# Building a three-helix minibinder against a microsporidian rRNA-modifying enzyme

## The target and its site

The target is 18S rRNA aminocarboxypropyltransferase from a microsporidian, an enzyme that modifies a base in the RNA of the small ribosomal subunit. The chain used here may be only one domain of it. Every structure and every binding effect described below is a computed prediction, and none has been measured.

Target sequence: MPLLYSFDMKQCFAKMCSAEKLVKQKIAKSLQPTRRFGGLVLSPKGTKTVSPPDRKYIDKYGLAVVDCSWNKVDQVDFTTLPVMRNRLLPYLVAANTVNYGRPCKLNCVEAFSAALYICGYKEDAEKILEPFPYGMEFLKINKELLESYSQCETAEDVIAVQNKYTSIGKNKE

The site combines three surfaces of the target. One is a loop region running from Tyr91 and Val93 to Tyr100, Gly101, Arg102 and Pro103. The second is a helix carrying Glu137, Lys140, Ile141, Glu144 and Leu145. The third lies near the C-terminal end, from Lys164 and Tyr165 through Thr166 and Ile168 to Lys172 and Glu173. Greasy and aromatic patches therefore sit beside charged groups, and a binder has to serve both.

The binder is a 64-residue minibinder made of three helices.

Starting sequence: QKKKLYYLLFKAQKAMEDRDPKKAKYYAKRFYKAAKGDDHFMLVAKMLYKMLKADKEYRKALNQ

Modelled complex:
């Protein structure tokens, strides 16, 4: 299991926050938002998608999520934070009860699992979900997407895979 | 391959994000029909309908 971290923005619903559960279980560590971090950061400020080449940053420095409420993400001043390797996740179906029906709005443990899977940590991606009742369903409904993304060589390839599933009208026929 | 299922689900979710309940209902119905025969996608379809009902009920409550 790579080193896992959560940047605590102190805006999450405690009962529904999967990152706080992972920190309490000592699977992830909490970081202050001002902390420099050399690893990969799953963040709404990403301009690049996660792709398999990002494995080297996860191996060396670890993987982090930004733990904030989706309702309050626009209130976070990201310009005061250190420069990071921010990444978006590609299209995936959320299985958690909080973000159901919001596209590409995975909770923190789903985001960790997706990034781990795409970067080749497939056993760890399954293991991190074990404490969560929706965890195995997340992997089952996303199996084809995650496998396809994990076989890509670049972030651009990941976007091409995403586009095959999200924007092709001929697939309706 | 499940390309049609992922496409219809993406369009339904996009319509919900765009606050377009007519499009969301349209794509959710098509997704439900396409999910027949796949237990996992049928569960997703049922949950999608549940969320559409909750959103519609929320707007009705606010308009009272």

In its modelled complex, helix 1 does most of the work. Binder Tyr6 and Phe10 pack on the target's Tyr91, and each also makes a backbone hydrogen bond to it. Helix 3 adds His40 and Val44 near the target's Glu137 and Ile141, and Met51 against Tyr100. Each variant below is made from the working design, the best found up to that point.

## Helix 1 along the Tyr91 loop

The first variant is Gln13Tyr, in helix 1. It is predicted to impair binding. In the starting design Gln13 only grazes the target's Tyr91 and Val93, so little direct contact is at stake. The model of the variant does not settle on a reliable placement, so no new contacts can be read. The larger aromatic ring may be hard to fit here, and the working design stays as it was.

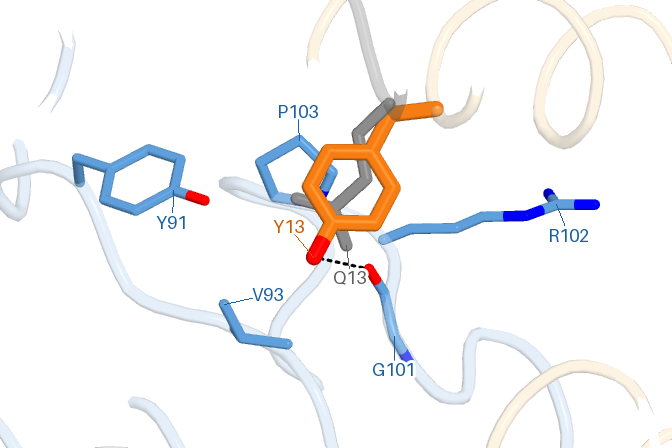
Gln13Tyr in close-up, with the old side chain in gray, the new one in orange and the target's Tyr91, Val93, Gly101, Arg102 and Pro103 in blue. Dashes in these pictures mark polar contacts in a single prediction; only those that persist from model to model count as bonds in the text.

Next comes Tyr6Phe/Phe10Leu/Gln13Asn, all in helix 1. The predicted effect is negative. Binder Tyr6 packs on the target's Tyr91, Val93, Glu144, Leu145 and Tyr165, and its side chain hydrogen-bonds to the backbone of Ile141. Phenylalanine has no hydroxyl and cannot keep that last bond, which may contribute. Because three substitutions arrive together and the variant's pose is uncertain, the loss cannot be assigned to one of them. None is kept.

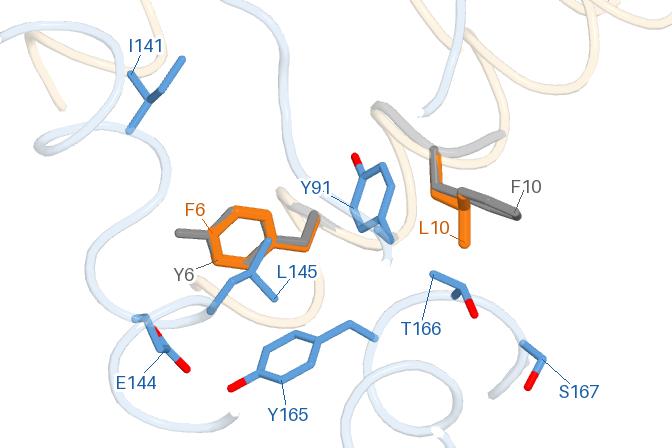
Tyr6Phe and Phe10Leu, laid onto the earlier design's pose, with the target's Tyr91, Ile141, Glu144, Leu145, Tyr165, Thr166 and Ser167.

Phe10Asn tests one helix 1 position alone. By the score it is inferior to the working design. Phe10 packs on the target's Tyr91 and Thr166, while its backbone hydrogen-bonds to Tyr91. Asparagine is smaller and polar, and probably a poor replacement for an aromatic ring against Tyr91. The variant has no dependable modelled pose, and Phe10 remains.

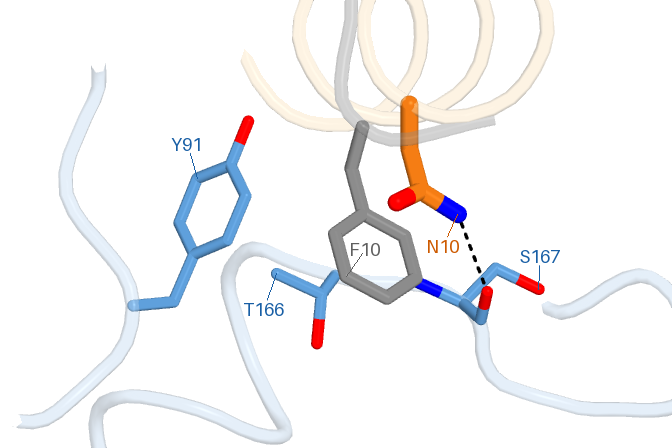
Phe10Asn beside the target's Tyr91, Thr166 and Ser167.

Leu9Phe, one residue earlier, is likewise a single substitution. It is predicted to be deleterious. Leu9 packs on the target's Val93, an aliphatic pairing. Phenylalanine is also greasy, so polarity is not the issue; its extra bulk may be, although the uncertain placement of the variant leaves this open. Leucine stays.

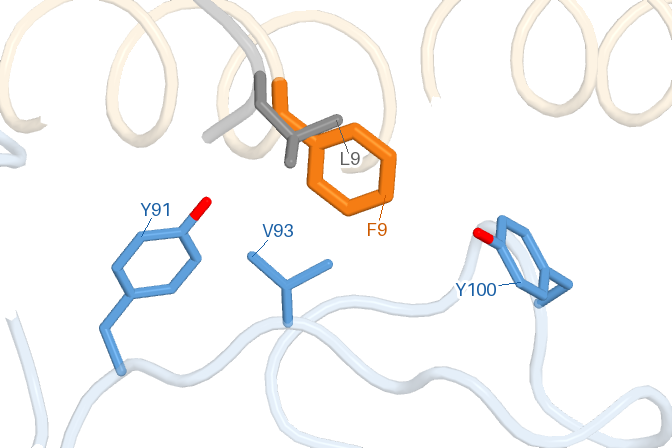
Leu9Phe, laid onto the earlier design's pose, near the target's Tyr91, Val93 and Tyr100.

Phe10Ser/Lys14Ile/Met47Val/Met51Val spans helices 1 and 3. Binding is predicted to be worse. Phe10 has the contacts already described, and Met51 packs on the target's Tyr100. Met47 just reaches Ala95, and Lys14 has no steady contact. Serine removes the ring at position 10, a likely part of the problem, but the four changes are not separated and the model gives no reliable new interface. All four are dropped.

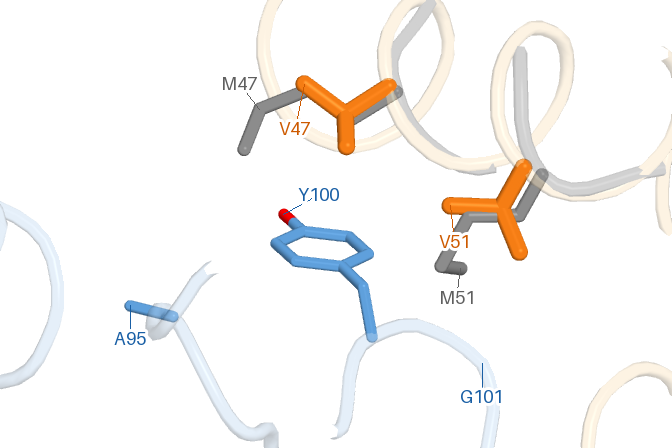
Met51Val and Met47Val, laid onto the earlier design's pose, with the target's Ala95, Tyr100 and Gly101.

## Helix 1 beside the C-terminal stretch

Tyr7Ala replaces a large aromatic residue in helix 1 with a very small one. It is predicted to improve binding, and it enters the working design. Tyr7 packs on the target's Thr166 and Ile168; Ala7 still touches both and adds a backbone-to-backbone hydrogen bond with Tyr165. The whole pose shifts. Binder Lys11 and Tyr27 now pack on Ile168, and Gln13 hydrogen-bonds to Tyr91, while Tyr6 gives up its contacts with Tyr91 and Glu144. The smaller side chain probably allows this new seating.

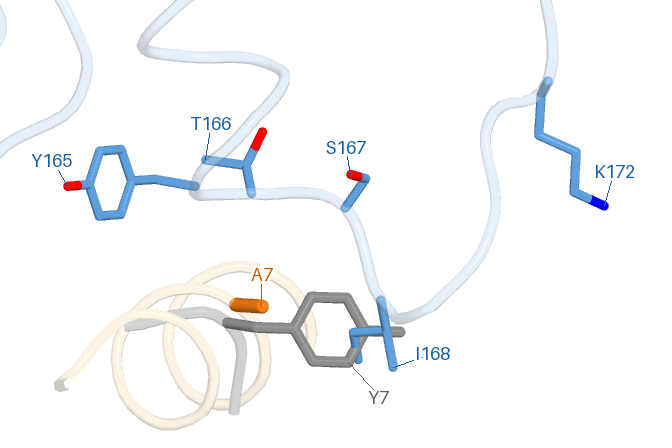
Tyr7Ala with the target's Tyr165, Thr166, Ser167, Ile168 and Lys172.

Lys3Leu sits near the start of the same helix. The predicted effect is neutral, and lysine is retained. Lys3 packs on the target's Lys164 and Tyr165, with its positive charge close to that of Lys164. Leu3 keeps both packing contacts and removes the like charge. Elsewhere, however, Ala7 loses its packing on Thr166 and Ile168, and Lys11 loses Ile168, which may offset any gain.

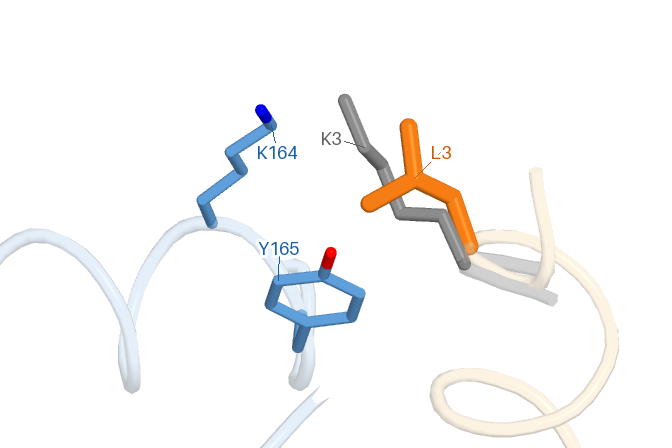
Lys3Leu with the target's Lys164 and Tyr165.

Glu17Asp, further along helix 1, keeps the negative charge and shortens the side chain. It is predicted to be strongly deleterious. Glu17 makes only a slight contact with the target's Pro103, and the variant's pose cannot be trusted. The listed contacts do not explain so large a drop from so small a change. Glutamate stays.

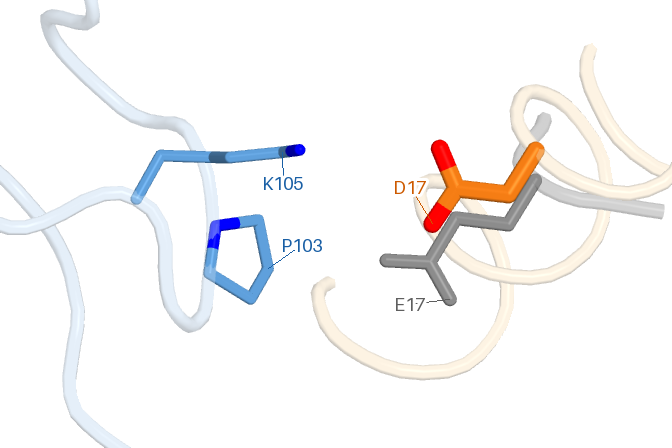
Glu17Asp near the target's Pro103 and Lys105.

Lys4Leu exchanges a charged side chain for a greasy one in helix 1. This variant is superior by the score, and Leu4 is carried forward. Neither Lys4 nor Leu4 has a steady contact with the target in these models. The one recorded gain is remote: binder Arg30, in helix 2, hydrogen-bonds to the backbone of the target's Glu173. The contacts offer no direct reason for the improvement.

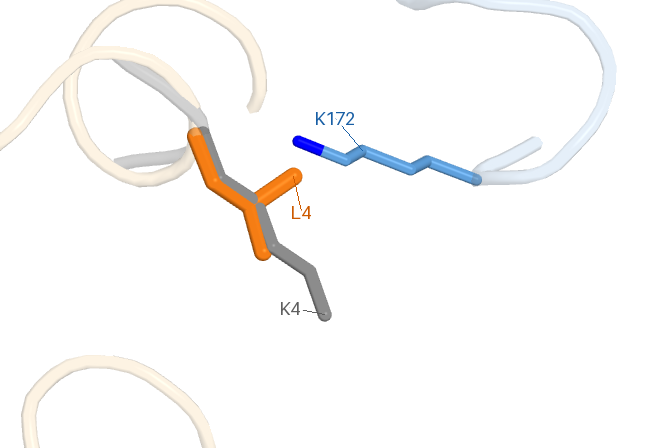
Lys4Leu, with the target's Lys172 the nearest residue drawn.

## Helices 1 and 3 between Tyr91 and Ile141

Phe10Ser now appears alone, on a working design that holds Ala7 and Leu4. The predicted effect is strongly negative. Phe10 packs on the target's Tyr91 and Thr166 here, and serine is too small and polar to replace that aromatic surface, a likely cause. No trustworthy pose emerges for the variant. Phenylalanine is kept.

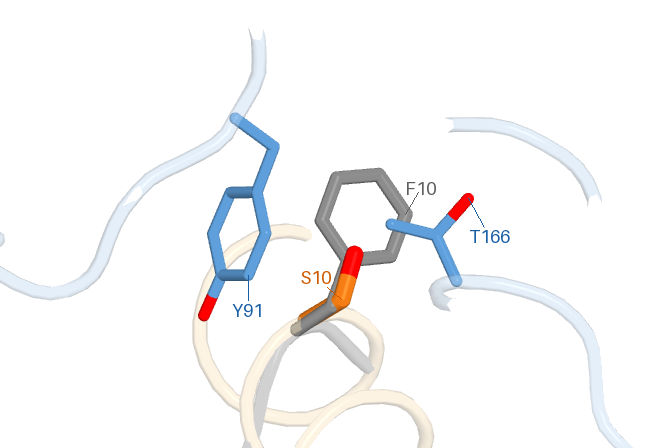
Phe10Ser, laid onto the earlier design's pose, with the target's Tyr91 and Thr166.

Gln13Tyr is also tried again on this newer background. It is predicted to impair binding greatly. Gln13 now hydrogen-bonds to the target's Tyr91, so the substitution puts a real contact at risk, and losing it may matter. With no settled placement for Tyr13, its own contacts remain unknown. Glutamine stays in the working design.

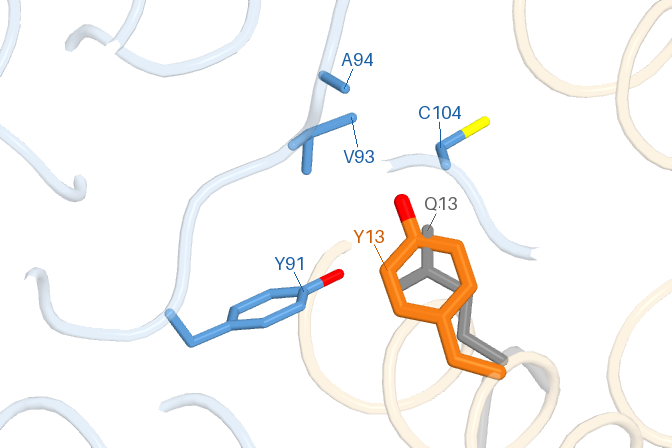
Gln13Tyr, laid onto the earlier design's pose, with the target's Tyr91, Val93, Ala94 and Cys104.

Lys3Ile returns to the position where leucine was neutral. This time the substitution is predicted to be deleterious. Ile3 packs on the target's Lys164 and Tyr165 just as Lys3 does, without the like charge. Binder His40 gains packing on Ile141, but Ala7 loses Thr166 and Arg30 loses its hydrogen bond to the backbone of Glu173. Those remote losses may outweigh the local relief, and lysine remains.

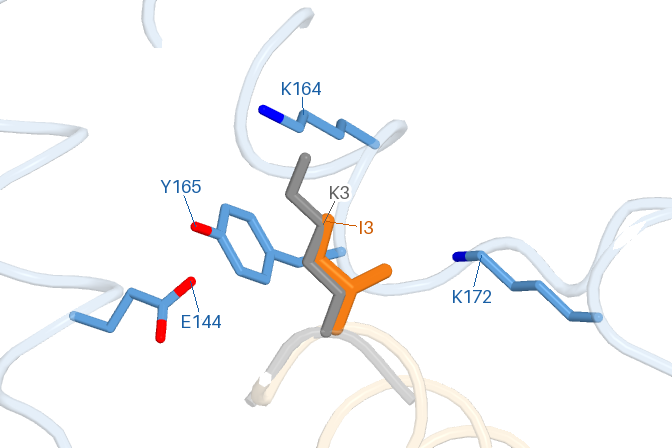
Lys3Ile with the target's Glu144, Lys164, Tyr165 and Lys172.

Val44Gln moves to helix 3. Binding is predicted to be far worse. Val44 packs on the target's Val93 and Ile141, two aliphatic side chains. Glutamine brings a polar group to that greasy patch, which probably suits it poorly. The variant's model is too uncertain to show what replaces the old contacts, and valine stays.

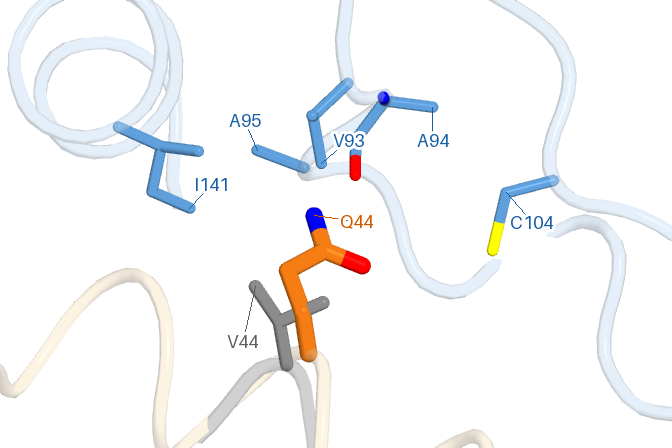
Val44Gln, laid onto the earlier design's pose, with the target's Val93, Ala94, Ala95, Cys104 and Ile141.

Phe10Leu/Gln13Tyr/His40Thr combines two helix 1 substitutions with one in helix 3. The variant is greatly inferior by the score. The working design has Phe10 on the target's Tyr91 and Thr166, Gln13 hydrogen-bonded to Tyr91, and His40 hydrogen-bonded to Glu137 while packing on Glu137 and Lys140. Gln13Tyr alone already scores far worse on this background, so it may well contribute. The shares of the other two are unknown, and none is carried forward.

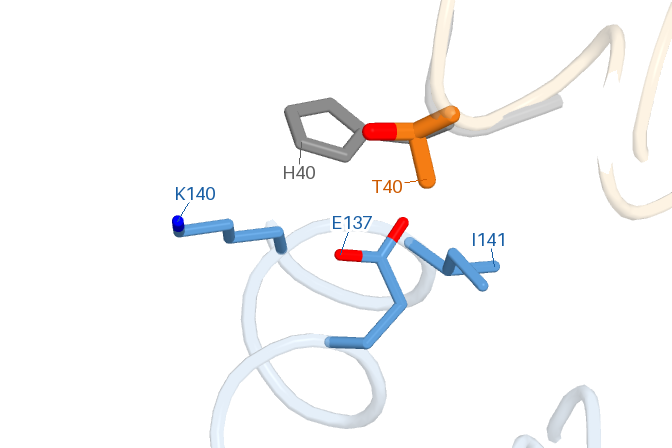
His40Thr, laid onto the earlier design's pose, with the target's Glu137, Lys140 and Ile141.

## The N-terminal end and the Arg102 loop

Lys2His/Gln13Tyr/Arg19Gly changes two loop residues and one in helix 1. The combination is predicted to be beneficial, and all three substitutions join the working design. His2 keeps the backbone hydrogen bond to the target's Glu144. Tyr13 gives up the glutamine's bond to Tyr91 but packs on Arg102 and Pro103, a surface where a large ring can plausibly be useful. Position 19 has no steady contact before or after. Binder Tyr6 regains its backbone hydrogen bond to Tyr91 and its packing there, and Tyr26 reaches Glu173. In exchange, Arg30 loses its bond to Glu173, Val44 loses Ile141 and Met51 loses Cys104. Since Gln13Tyr alone is deleterious on the same background, its company matters, but which partner helps is not resolved.

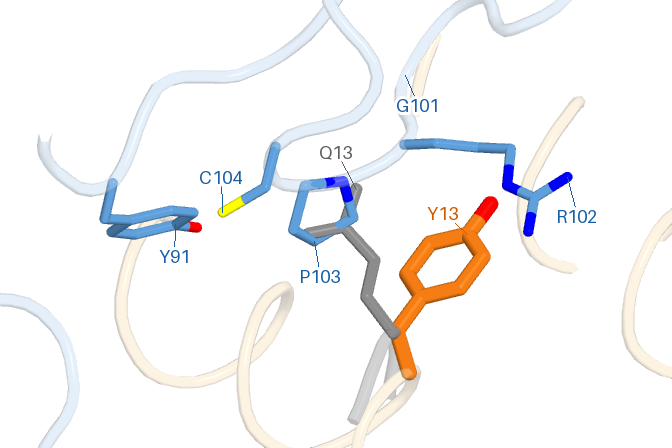
Gln13Tyr with the target's Tyr91, Gly101, Arg102, Pro103 and Cys104.

Ala15Asn places a larger, polar side chain in helix 1. It is predicted to be highly deleterious. Ala15 has no steady contact with the target, and the variant lacks a reliable pose, so the interface offers no explanation. Alanine stays.

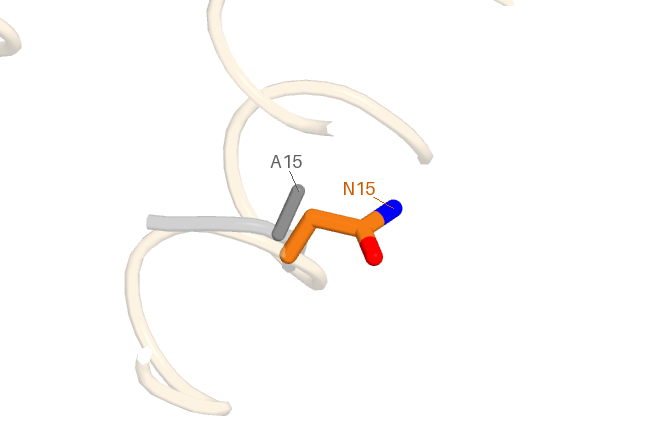
Ala15Asn, with no target residue close enough to be drawn.

Gln1Ser alters the first residue of the chain, in a loop. The predicted effect is positive, and serine is adopted. Gln1 hardly meets the target's Glu144, whereas Ser1 hydrogen-bonds to it. This polar contact with a charged residue is a plausible source of the gain.

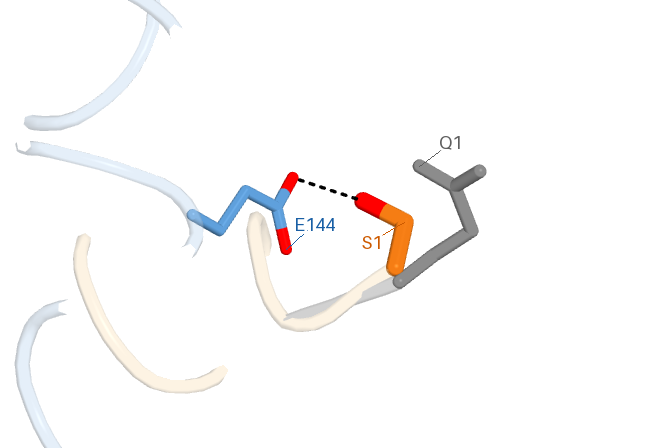
Gln1Ser with the target's Glu144.

## Helix 3 facing Tyr100 and Glu137, with helix 1

Lys3Ile/Leu43Arg/Met47Gln/Met51Asn joins one helix 1 substitution to three in helix 3. It is predicted to improve binding, and all four changes are kept. Ile3 holds the packing on the target's Lys164 and Tyr165. Arg43 still packs on Tyr100 and adds a salt bridge with Glu137, a natural match of opposite charges that may help. Gln47 also stays on Tyr100, and Asn51 touches Tyr100 and Arg102 only lightly. Elsewhere, binder His2 gains a hydrogen bond to Glu144, Leu4 packs on Ile168 and Tyr13 reaches Gly101. No single substitution can claim the result.

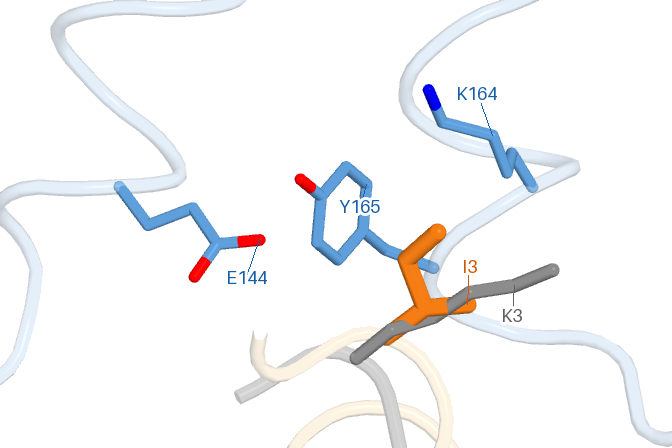
Lys3Ile with the target's Glu144, Lys164 and Tyr165.

Leu4His/Ala7Asn/Phe10Leu/Arg43Trp then changes three helix 1 positions and one in helix 3. It is predicted to be far worse than the working design. His4 loses the packing on the target's Ile168. Asn7 hydrogen-bonds to the backbone of Tyr165 and Thr166, and Leu10 still packs on Tyr91 and Thr166 while adding Pro103. Trp43 keeps Tyr100 but cannot form the salt bridge with Glu137, a probable cost. Tyr6 gains Val93 yet loses Glu144, His2 loses its hydrogen bond to Glu144, and Ile3 loses Lys164. The four effects are not separated, and none is kept.

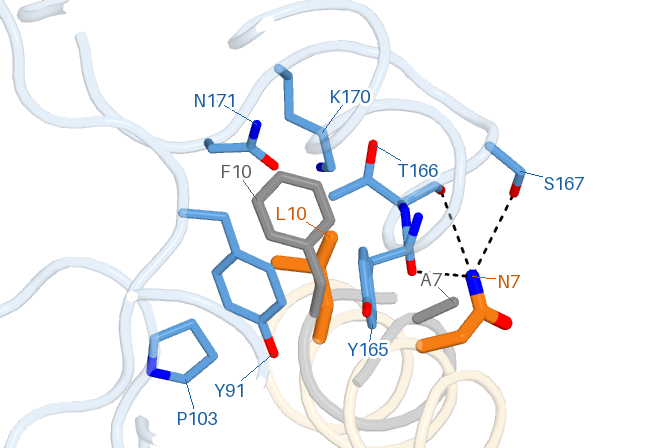
Ala7Asn and Phe10Leu with the target's Tyr91, Pro103, Tyr165, Thr166, Ser167, Lys170 and Asn171.

## The complete interface

The best design overall is therefore the one carrying Gln1Ser, Lys2His, Lys3Ile, Lys4Leu, Tyr7Ala, Gln13Tyr, Arg19Gly, Leu43Arg, Met47Gln and Met51Asn. It is predicted to be far superior to the starting design, with a confidently modelled interface.

Final sequence: SHILLYALLFKAYKAMEDGDPKKAKYYAKRFYKAAKGDDHFMRVAKQLYKNLKADKEYRKALNQ

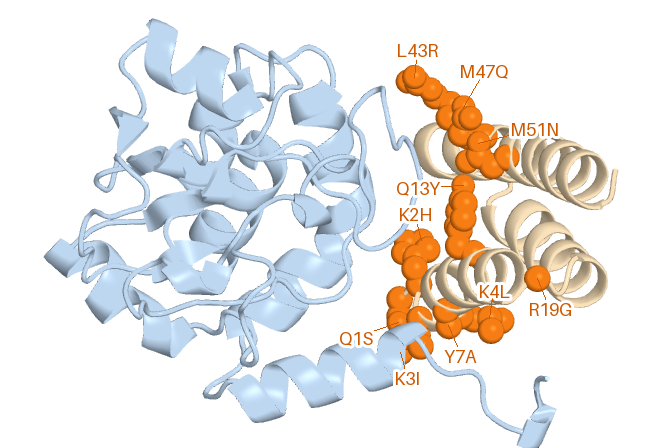
The whole final complex, with the target in pale blue, the binder in pale orange and the side chains that differ from the start shown as orange spheres.

## What this target wants from a binder

The predictions favor a greasy, well-fitted helix 1. Phenylalanine at position 10, against the target's Tyr91 and Thr166, is the clearest requirement: asparagine and serine each score worse alone, and leucine appears only in losing combinations. Leucine at position 9 suits Val93 better than phenylalanine does. Tyrosine at position 6 offers both packing and a side-chain hydrogen bond to the backbone of Ile141, though its one replacement was never tested alone.

Near Thr166 and Ile168, small alanine at position 7 is favored over tyrosine, and leucine at position 4 over lysine. Position 3 depends on context: leucine is neutral, and isoleucine is unfavorable alone but part of a favorable group. Position 13 behaves similarly, with tyrosine helpful only alongside other changes.

In helix 3, valine at position 44 should stay aliphatic to face Ile141. Arginine at position 43 can pair with Glu137 while packing on Tyr100, but its separate value is untested. At the N-terminal end, a small polar serine that reaches Glu144 is favored.

The predictions advise against polar side chains at positions 10 and 44, and against extra bulk at position 9. They also advise caution where contacts are few, since Glu17Asp and Ala15Asn both cost far more than the interface explains.